Student: Which surface does this 90-residue minibinder cover? The target is a Peptidase S24/S26A/S26B/S26C domain-containing protein from Sphingobacterium.

Target sequence: MLKLTTTPSKSNVKAKCHYFEAQGNSMNNGKIYNAITDGMVLQCSEVPKDEWSAKIPELIAFSCVFMMYDGDIILKSVYYVSQDCKTITLRSLNSNKKEYPDFEIELANVRTVYIVDKRVI

Starting binder: GPWKTADEMRAAIERAIRDLERARDERRGSSDYLLFEGLIAKAKATKEAFEVRVKRDPKLLATARAAVAGMFRYLNRELAPFGIRLKETQ

Predicted complex (target, then binder):
């Protein structure tokens, strides 16, 4: 048997797992069971682009990673999806709305969508 | 999902929350208590987003229905190791 890859990576070997490191406190709601703290590693799975219109509305209240064409990587929860599925309102789990307000993105500007499956300790 | 109305969806979410709270309370003193706290928080967040969606567009429920379906799929996947399945209808 050849040596298996065991490192966290963005590539799929046998499971579609991608890993991201969280930065900042926008997803830190102070609750031990789901807070995402600065530096925490997240195991994520990609939503195939041909499934976005069916799947993204199902992700309301889930934490997701959005890789933008402009190079930004956004970690937020999905709060609202427009009826035509062209815009998404993103919400930080941290309740400080002055520091972490809700905002909209256009799916046309998104390269890749990931679901956060779990926090890796 | 199986729901035709916002009231049916709301009832399904609220029943799921009650069932999760009961299962959590049976597990006081175990590490599973915190897992169930997380599941309850997910269901409550879904309910909040559901009510916002229904209020904004009460005649177009497709995305609200999708959100509730996603909630049940996620919860039942997480609950399978405990032999628990939340029913989408009564």
């Amino acid at each position: 048997m050849l040596k298996l890859t065991t490192t966290p990576s963005k590539s799929n070997v046998k499971a579609k797992c991608h890993y991201f490191e969280a930065q900042g406190n926008s997803m830190n709601n102070g609750k031990i069971y789901n807070a995402i703290t600065d530096g925490m590693v997240l195991q994520c799975s990609e939503v195939p682009k041909d499934e976005w219109s069916a799947k993204i509305p199902e992700l309301i209240a889930f934490s997701c990673v959005f890789m933008m064409y402009d190079g930004d990587i956004i970690l937020k929860s999905v709060y609202y999806v427009s009826q035509d599925c062209k815009t998404i309102t993103l919400r930080s789990l941290n309740s400080n709305k002055k520091e972490y307000p809700d905002f909209e993105i256009e799916l046309a500007n998104v390269r890749t969508v990931y679901i956060v499956d779990k926090r890796v300790i | 999902g199986p729901w035709k109305t916002a009231d049916e969806m709301r009832a399904a979410i609220e029943r799921a929350i009650r069932d999760l709270e009961r299962a959590r309370d049976e597990r006081r003193g175990s590490s599973d208590y915190l897992l169930f706290e997380g599941l309850i928080a997910k269901a409550k967040a879904t309910k909040e987003a559901f009510e916002v969606r229904v209020k904004r567009d009460p005649k177009l429920l497709a995305t609200a229905r999708a959100a509730v379906a996603g909630m049940f799929r996620y919860l039942n996947r997480e609950l399978a190791p405990f032999g628990i399945r939340l029913k989408e209808t009564q």

Tutor: It covers target strands bearing A61, F62, Y79, Y80 and R91, a helical stretch with P57 and E58, and loop residues including Y33, I60 and Q83. Binder helices 2 and 3 supply most contacts. All structures and outcomes here come from computational prediction, not measurement. Each trial is compared with the reference, the best design so far.

Student: What does A66G do in binder helix 3?

Tutor: It is predicted to impair binding severely. The alanine rests against target P57, and with glycine no reliable pose emerges. Losing the methyl group probably removes a snug contact, and glycine may also loosen the helix.

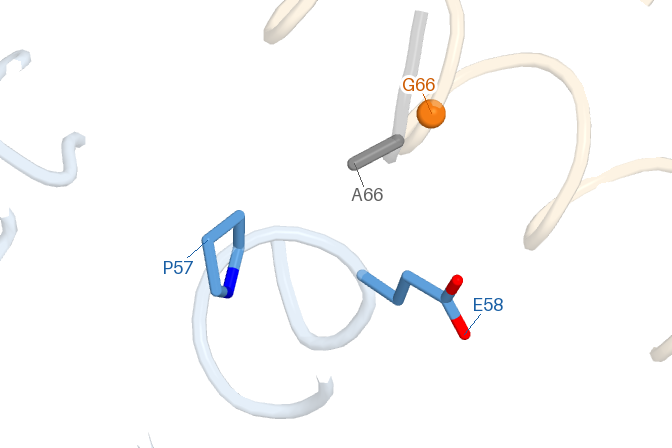
A66G near target P57 and E58, with the old side chain gray, the new one orange and target residues blue. Only one of the repeated predictions is pictured each time, with dashes for its possible hydrogen bonds; the discussion ignores those that don't recur across predictions.

Student: And A41M, in helix 2?

Tutor: That change is computed to be unfavorable. Alanine touches target Y33, whereas methionine reaches target K31 and N34, and binder L34 picks up the Y33 contact. A long nonpolar side chain may be poorly suited to those polar partners.

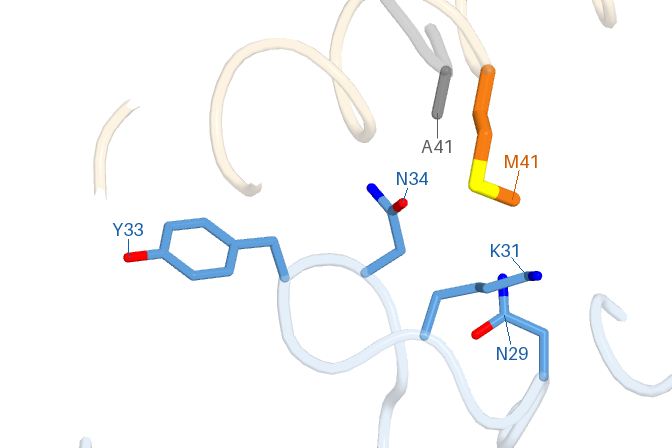
A41M with target N29, K31, Y33 and N34.

Student: What about E37D in helix 2 with T63I in helix 3?

Tutor: Together they are predicted to improve binding, and both enter the reference. Binder residue 37 trades contact with target Y33 for a salt bridge to target K31, while residue 63 shifts from target P57 to Q83. Binder L35 also gains contact with target Y33, binder E48 with target Y79, and binder R53 hydrogen-bonds to the backbone of target V81. The charge pairing or the greasier isoleucine could help, but this trial cannot separate them.

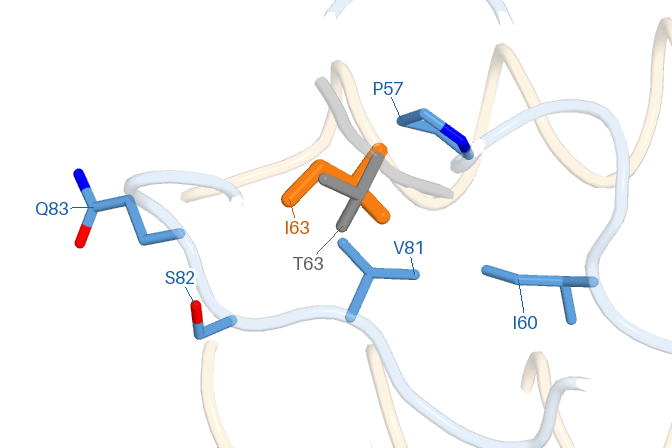
T63I with target P57, I60, V81, S82 and Q83.

Student: How does D57E fare, in the binder loop between those helices?

Tutor: It is computed to be favorable and is carried forward. Aspartate hydrogen-bonds to target Y80, while glutamate only grazes target Y80 and Q83, so the local contacts do not explain the gain. Binder I63 now meets target P57, which hints that the longer side chain lets the neighborhood settle differently.

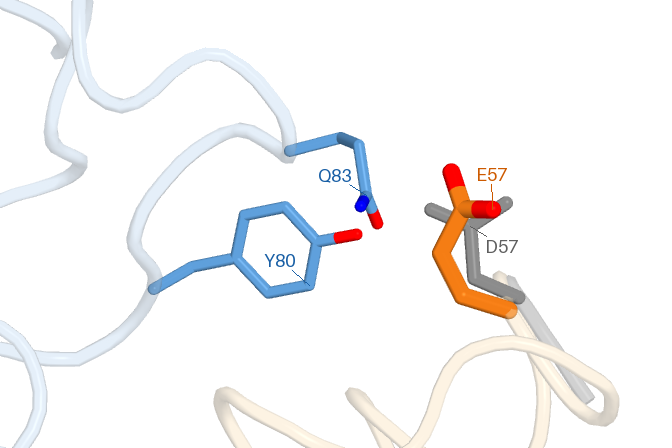
D57E with target Y80 and Q83.

Student: What happens with A66E in helix 3?

Tutor: The change is computed to be strongly unfavorable. Alanine's contact with target P57 gives way to a complex that cannot be placed with confidence. Glutamate may crowd the proline and repel nearby target E58. Taken with the glycine result, this suggests a spot sized for a methyl group.

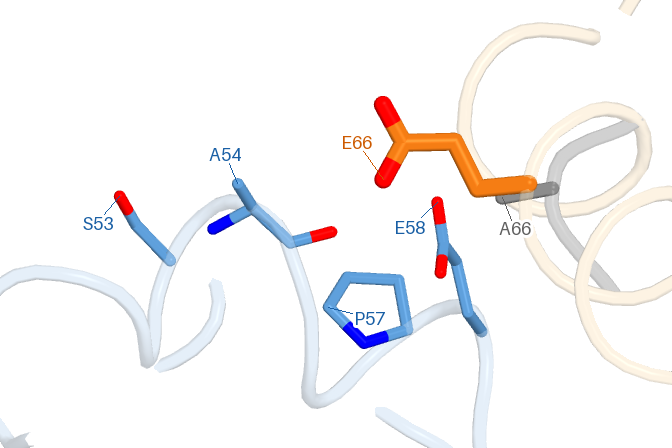
A66E with target S53, A54, P57 and E58.

Student: And S30T, in a binder loop?

Tutor: It is computed to be about neutral, so the reference keeps serine. Neither side chain touches the target consistently, which presumably leaves the extra methyl little to affect.

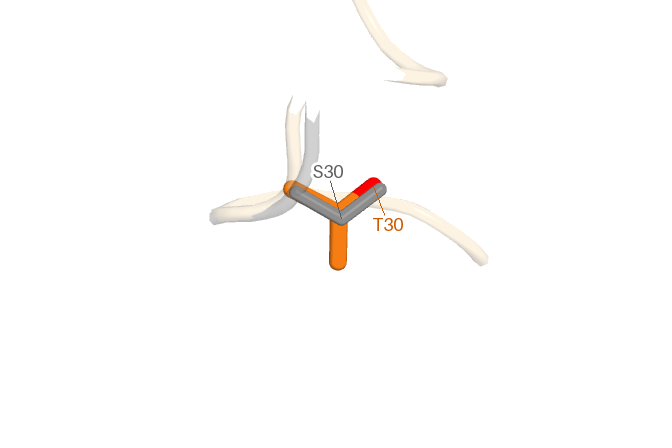
S30T, with no target residue near enough to be drawn.

Student: What does Y74W do in helix 3?

Tutor: It is predicted to impair binding. Both rings lie against target F62, but with tryptophan, binder I63 loses target P57 and V81. The larger ring may nudge the helix and disturb packing farther along it.

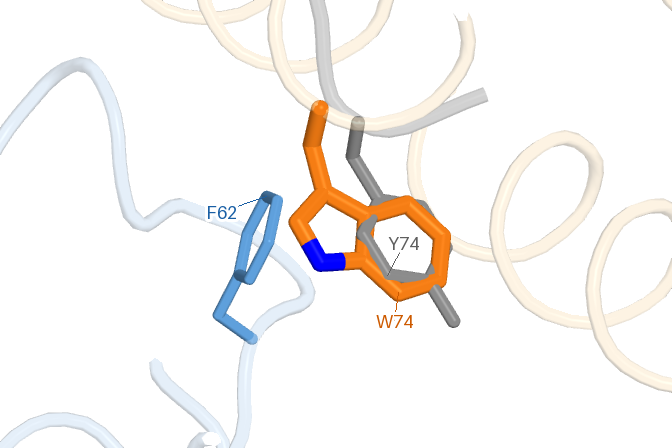
Y74W with target F62.

Student: How about D37Q in helix 2?

Tutor: Predicted binding is essentially unchanged, and aspartate stays. Glutamine gives up the salt bridge to target K31 and leans on target Y33, which binder L35 stops touching. The salt bridge therefore seems dispensable, or else the new contact compensates.

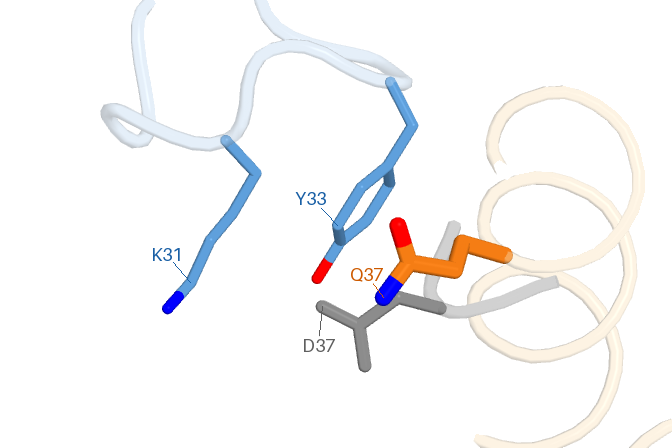
D37Q with target K31 and Y33.

Student: And I63V in helix 3?

Tutor: That is predicted to impair binding greatly. Isoleucine nestles among target P57, V81 and Q83, while valine only brushes these and target I60 and S82. Binder K42 gains a hydrogen bond to the backbone of target A61, apparently too little to compensate. Valine is just one carbon shorter, so reach seems to matter as well as hydrophobicity.

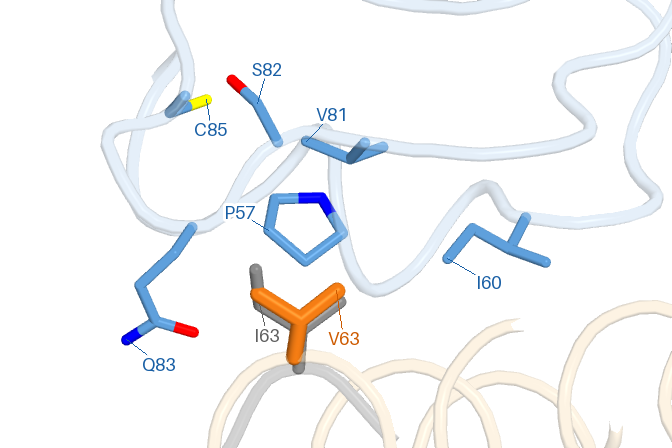
I63V with target P57, I60, V81, S82, Q83 and C85.

Student: What comes of A49M with V52W, both in helix 2?

Tutor: The pair is computed to be highly unfavorable. In the reference, both small side chains sit against target Y79, and the valine also meets target Y80. The variant has no dependable pose. Added bulk may hold the helix off these rings, though either change could be responsible.

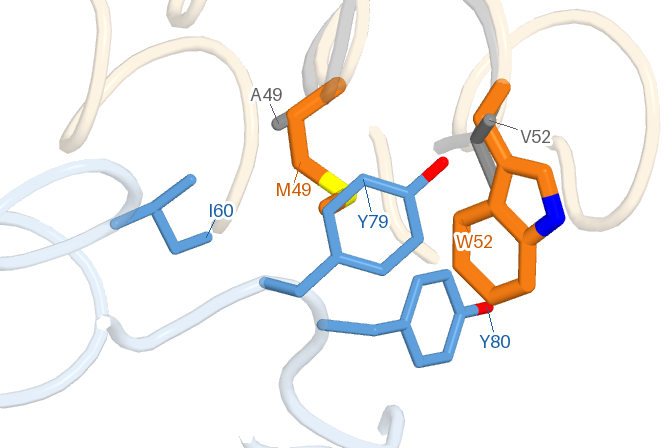
A49M and V52W laid onto the earlier design's pose, with target I60, Y79 and Y80.

Student: What about R56T in helix 2?

Tutor: This change is computed to be unfavorable. Both residues contact target Y80, so the partner alone does not explain it. Arginine's long chain and flat, charged tip may cover an aromatic ring better than a short threonine can.

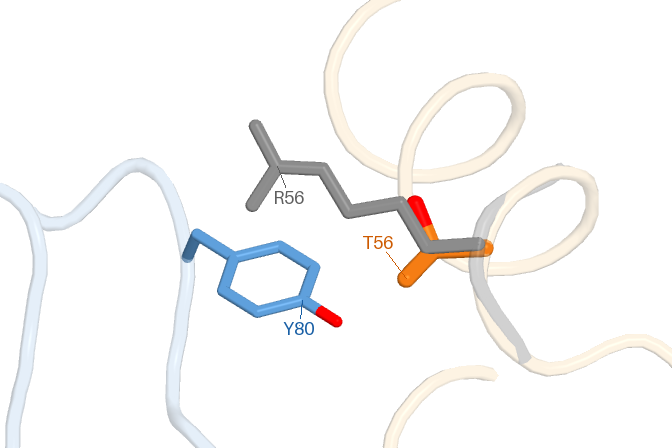
R56T with target Y80.

Student: And K42Q, in the same helix?

Tutor: It is predicted to improve binding and joins the reference. Lysine lies against target A61 and F62. Glutamine keeps the F62 contact and hydrogen-bonds to the A61 backbone. A neutral amide of this length plausibly satisfies the backbone without bringing a charge against nonpolar side chains.

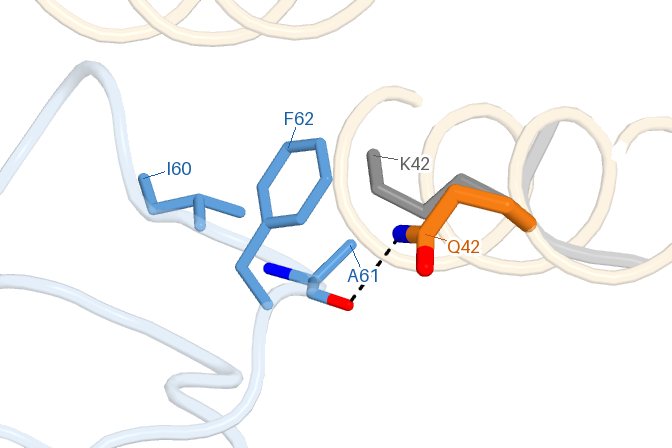
K42Q with target I60, A61 and F62.

Student: How do G38Q and R53F fare together in helix 2?

Tutor: They are predicted to impair binding sharply. Glutamine presses on target Y33, where glycine only skims target Y33 and N34. Phenylalanine keeps arginine's contact with target Y80 and adds I60, but cannot donate its hydrogen bond to the target V81 backbone. Binder R73 gains packing against target E58, yet binder L35 loses target Y33, and binder E48 and A49 lose packing against target Y79. The helix may have shifted, through either change or both.

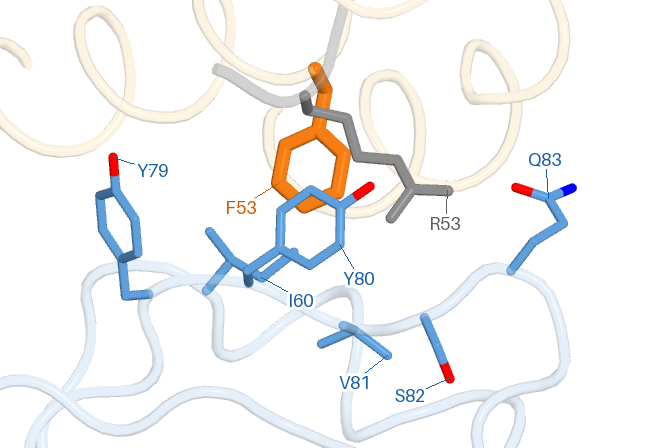
R53F with target I60, Y79, Y80, V81, S82 and Q83.

Student: What does V52T do in helix 2?

Tutor: It is computed to make little difference, so valine remains. Threonine has a similar shape, keeps the contacts with target Y79 and Y80, and adds a hydrogen bond to Y79. That bond may merely repay the cost of taking a hydroxyl out of water.

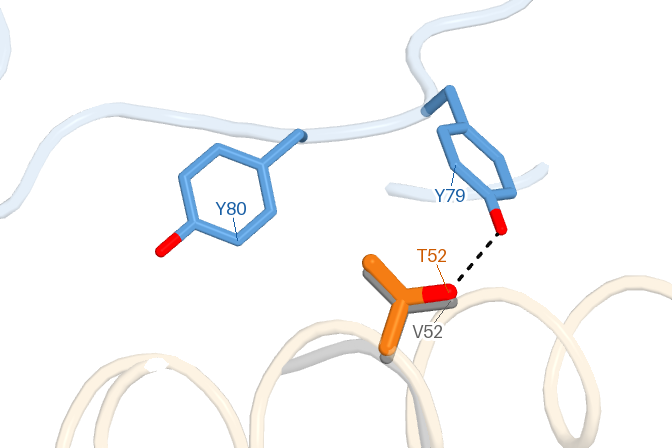
V52T with target Y79 and Y80.

Student: And E48Y in helix 2 with E78L in helix 3?

Tutor: The combination is computed to be very unfavorable. Binder E48 forms a salt bridge with target R91 and both touches and hydrogen-bonds to target Y79, while binder E78 has no lasting target contact. The variant's placement is uncertain. Losing the charge at 48 is the likelier cause, but an effect of leucine on the binder's fold cannot be excluded.

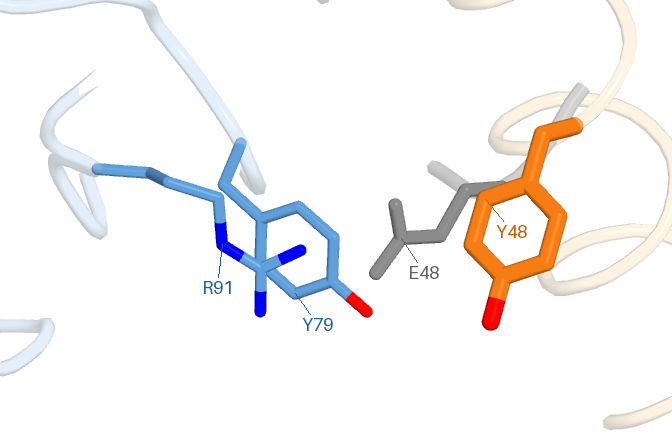
E48Y with target Y79 and R91.

Student: What about Q42N in helix 2 with E57D in the loop?

Tutor: Shortening both is predicted to impair binding heavily, and no trustworthy pose results. In the reference, binder Q42 bonds to the target A61 backbone and touches target F62, while binder E57 lightly meets target Y80 and Q83. Asparagine may fall short of that backbone, but the pair also undoes the favorable D57E, so the blame cannot be assigned.

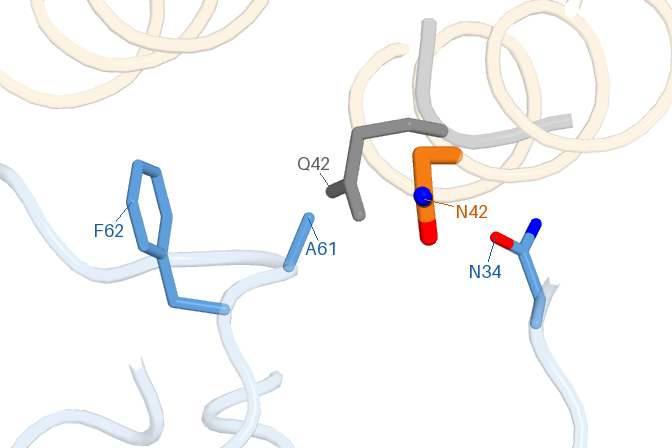
Q42N with target N34, A61 and F62.

Student: Which design comes out best overall?

Tutor: The one carrying E37D, K42Q, D57E and T63I. It has a confidently modelled interface and is predicted to bind far better than the start.

Final binder: GPWKTADEMRAAIERAIRDLERARDERRGSSDYLLFDGLIAQAKATKEAFEVRVKREPKLLAIARAAVAGMFRYLNRELAPFGIRLKETQ

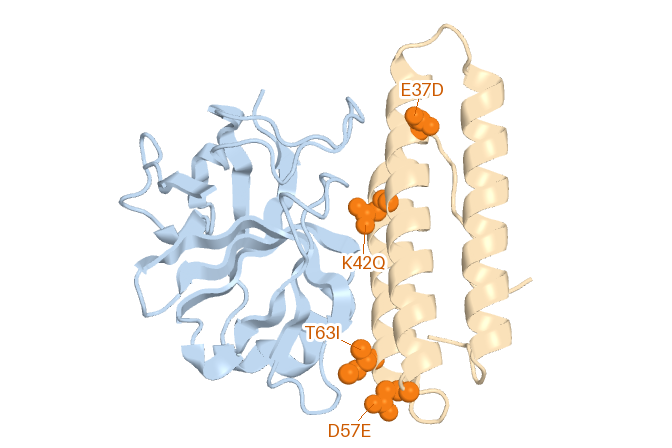
The final complex, with the target pale blue, the binder pale orange and side chains that differ from the start as orange spheres.

Student: So what does this target want from a binder?

Tutor: The predictions favor a close fit around target P57, with alanine at binder 66 and isoleucine at 63, which also reaches target V81 and Q83. Near target A61 and F62, they favor glutamine at binder 42 and tyrosine at 74. Target Y79 and Y80 suit valine or threonine at binder 52 and arginine at 56, with glutamate preferred to aspartate at binder 57.

Binder E48 against target R91, R53 against the target V81 backbone, and a small residue at binder 49 look worth keeping, though these are only changed in pairs. Binder 30 and 37 appear more tolerant. The predictions argue against shrinking binder 56, 63 or 66, putting glutamate at 66, and adding bulk at 41 or 74.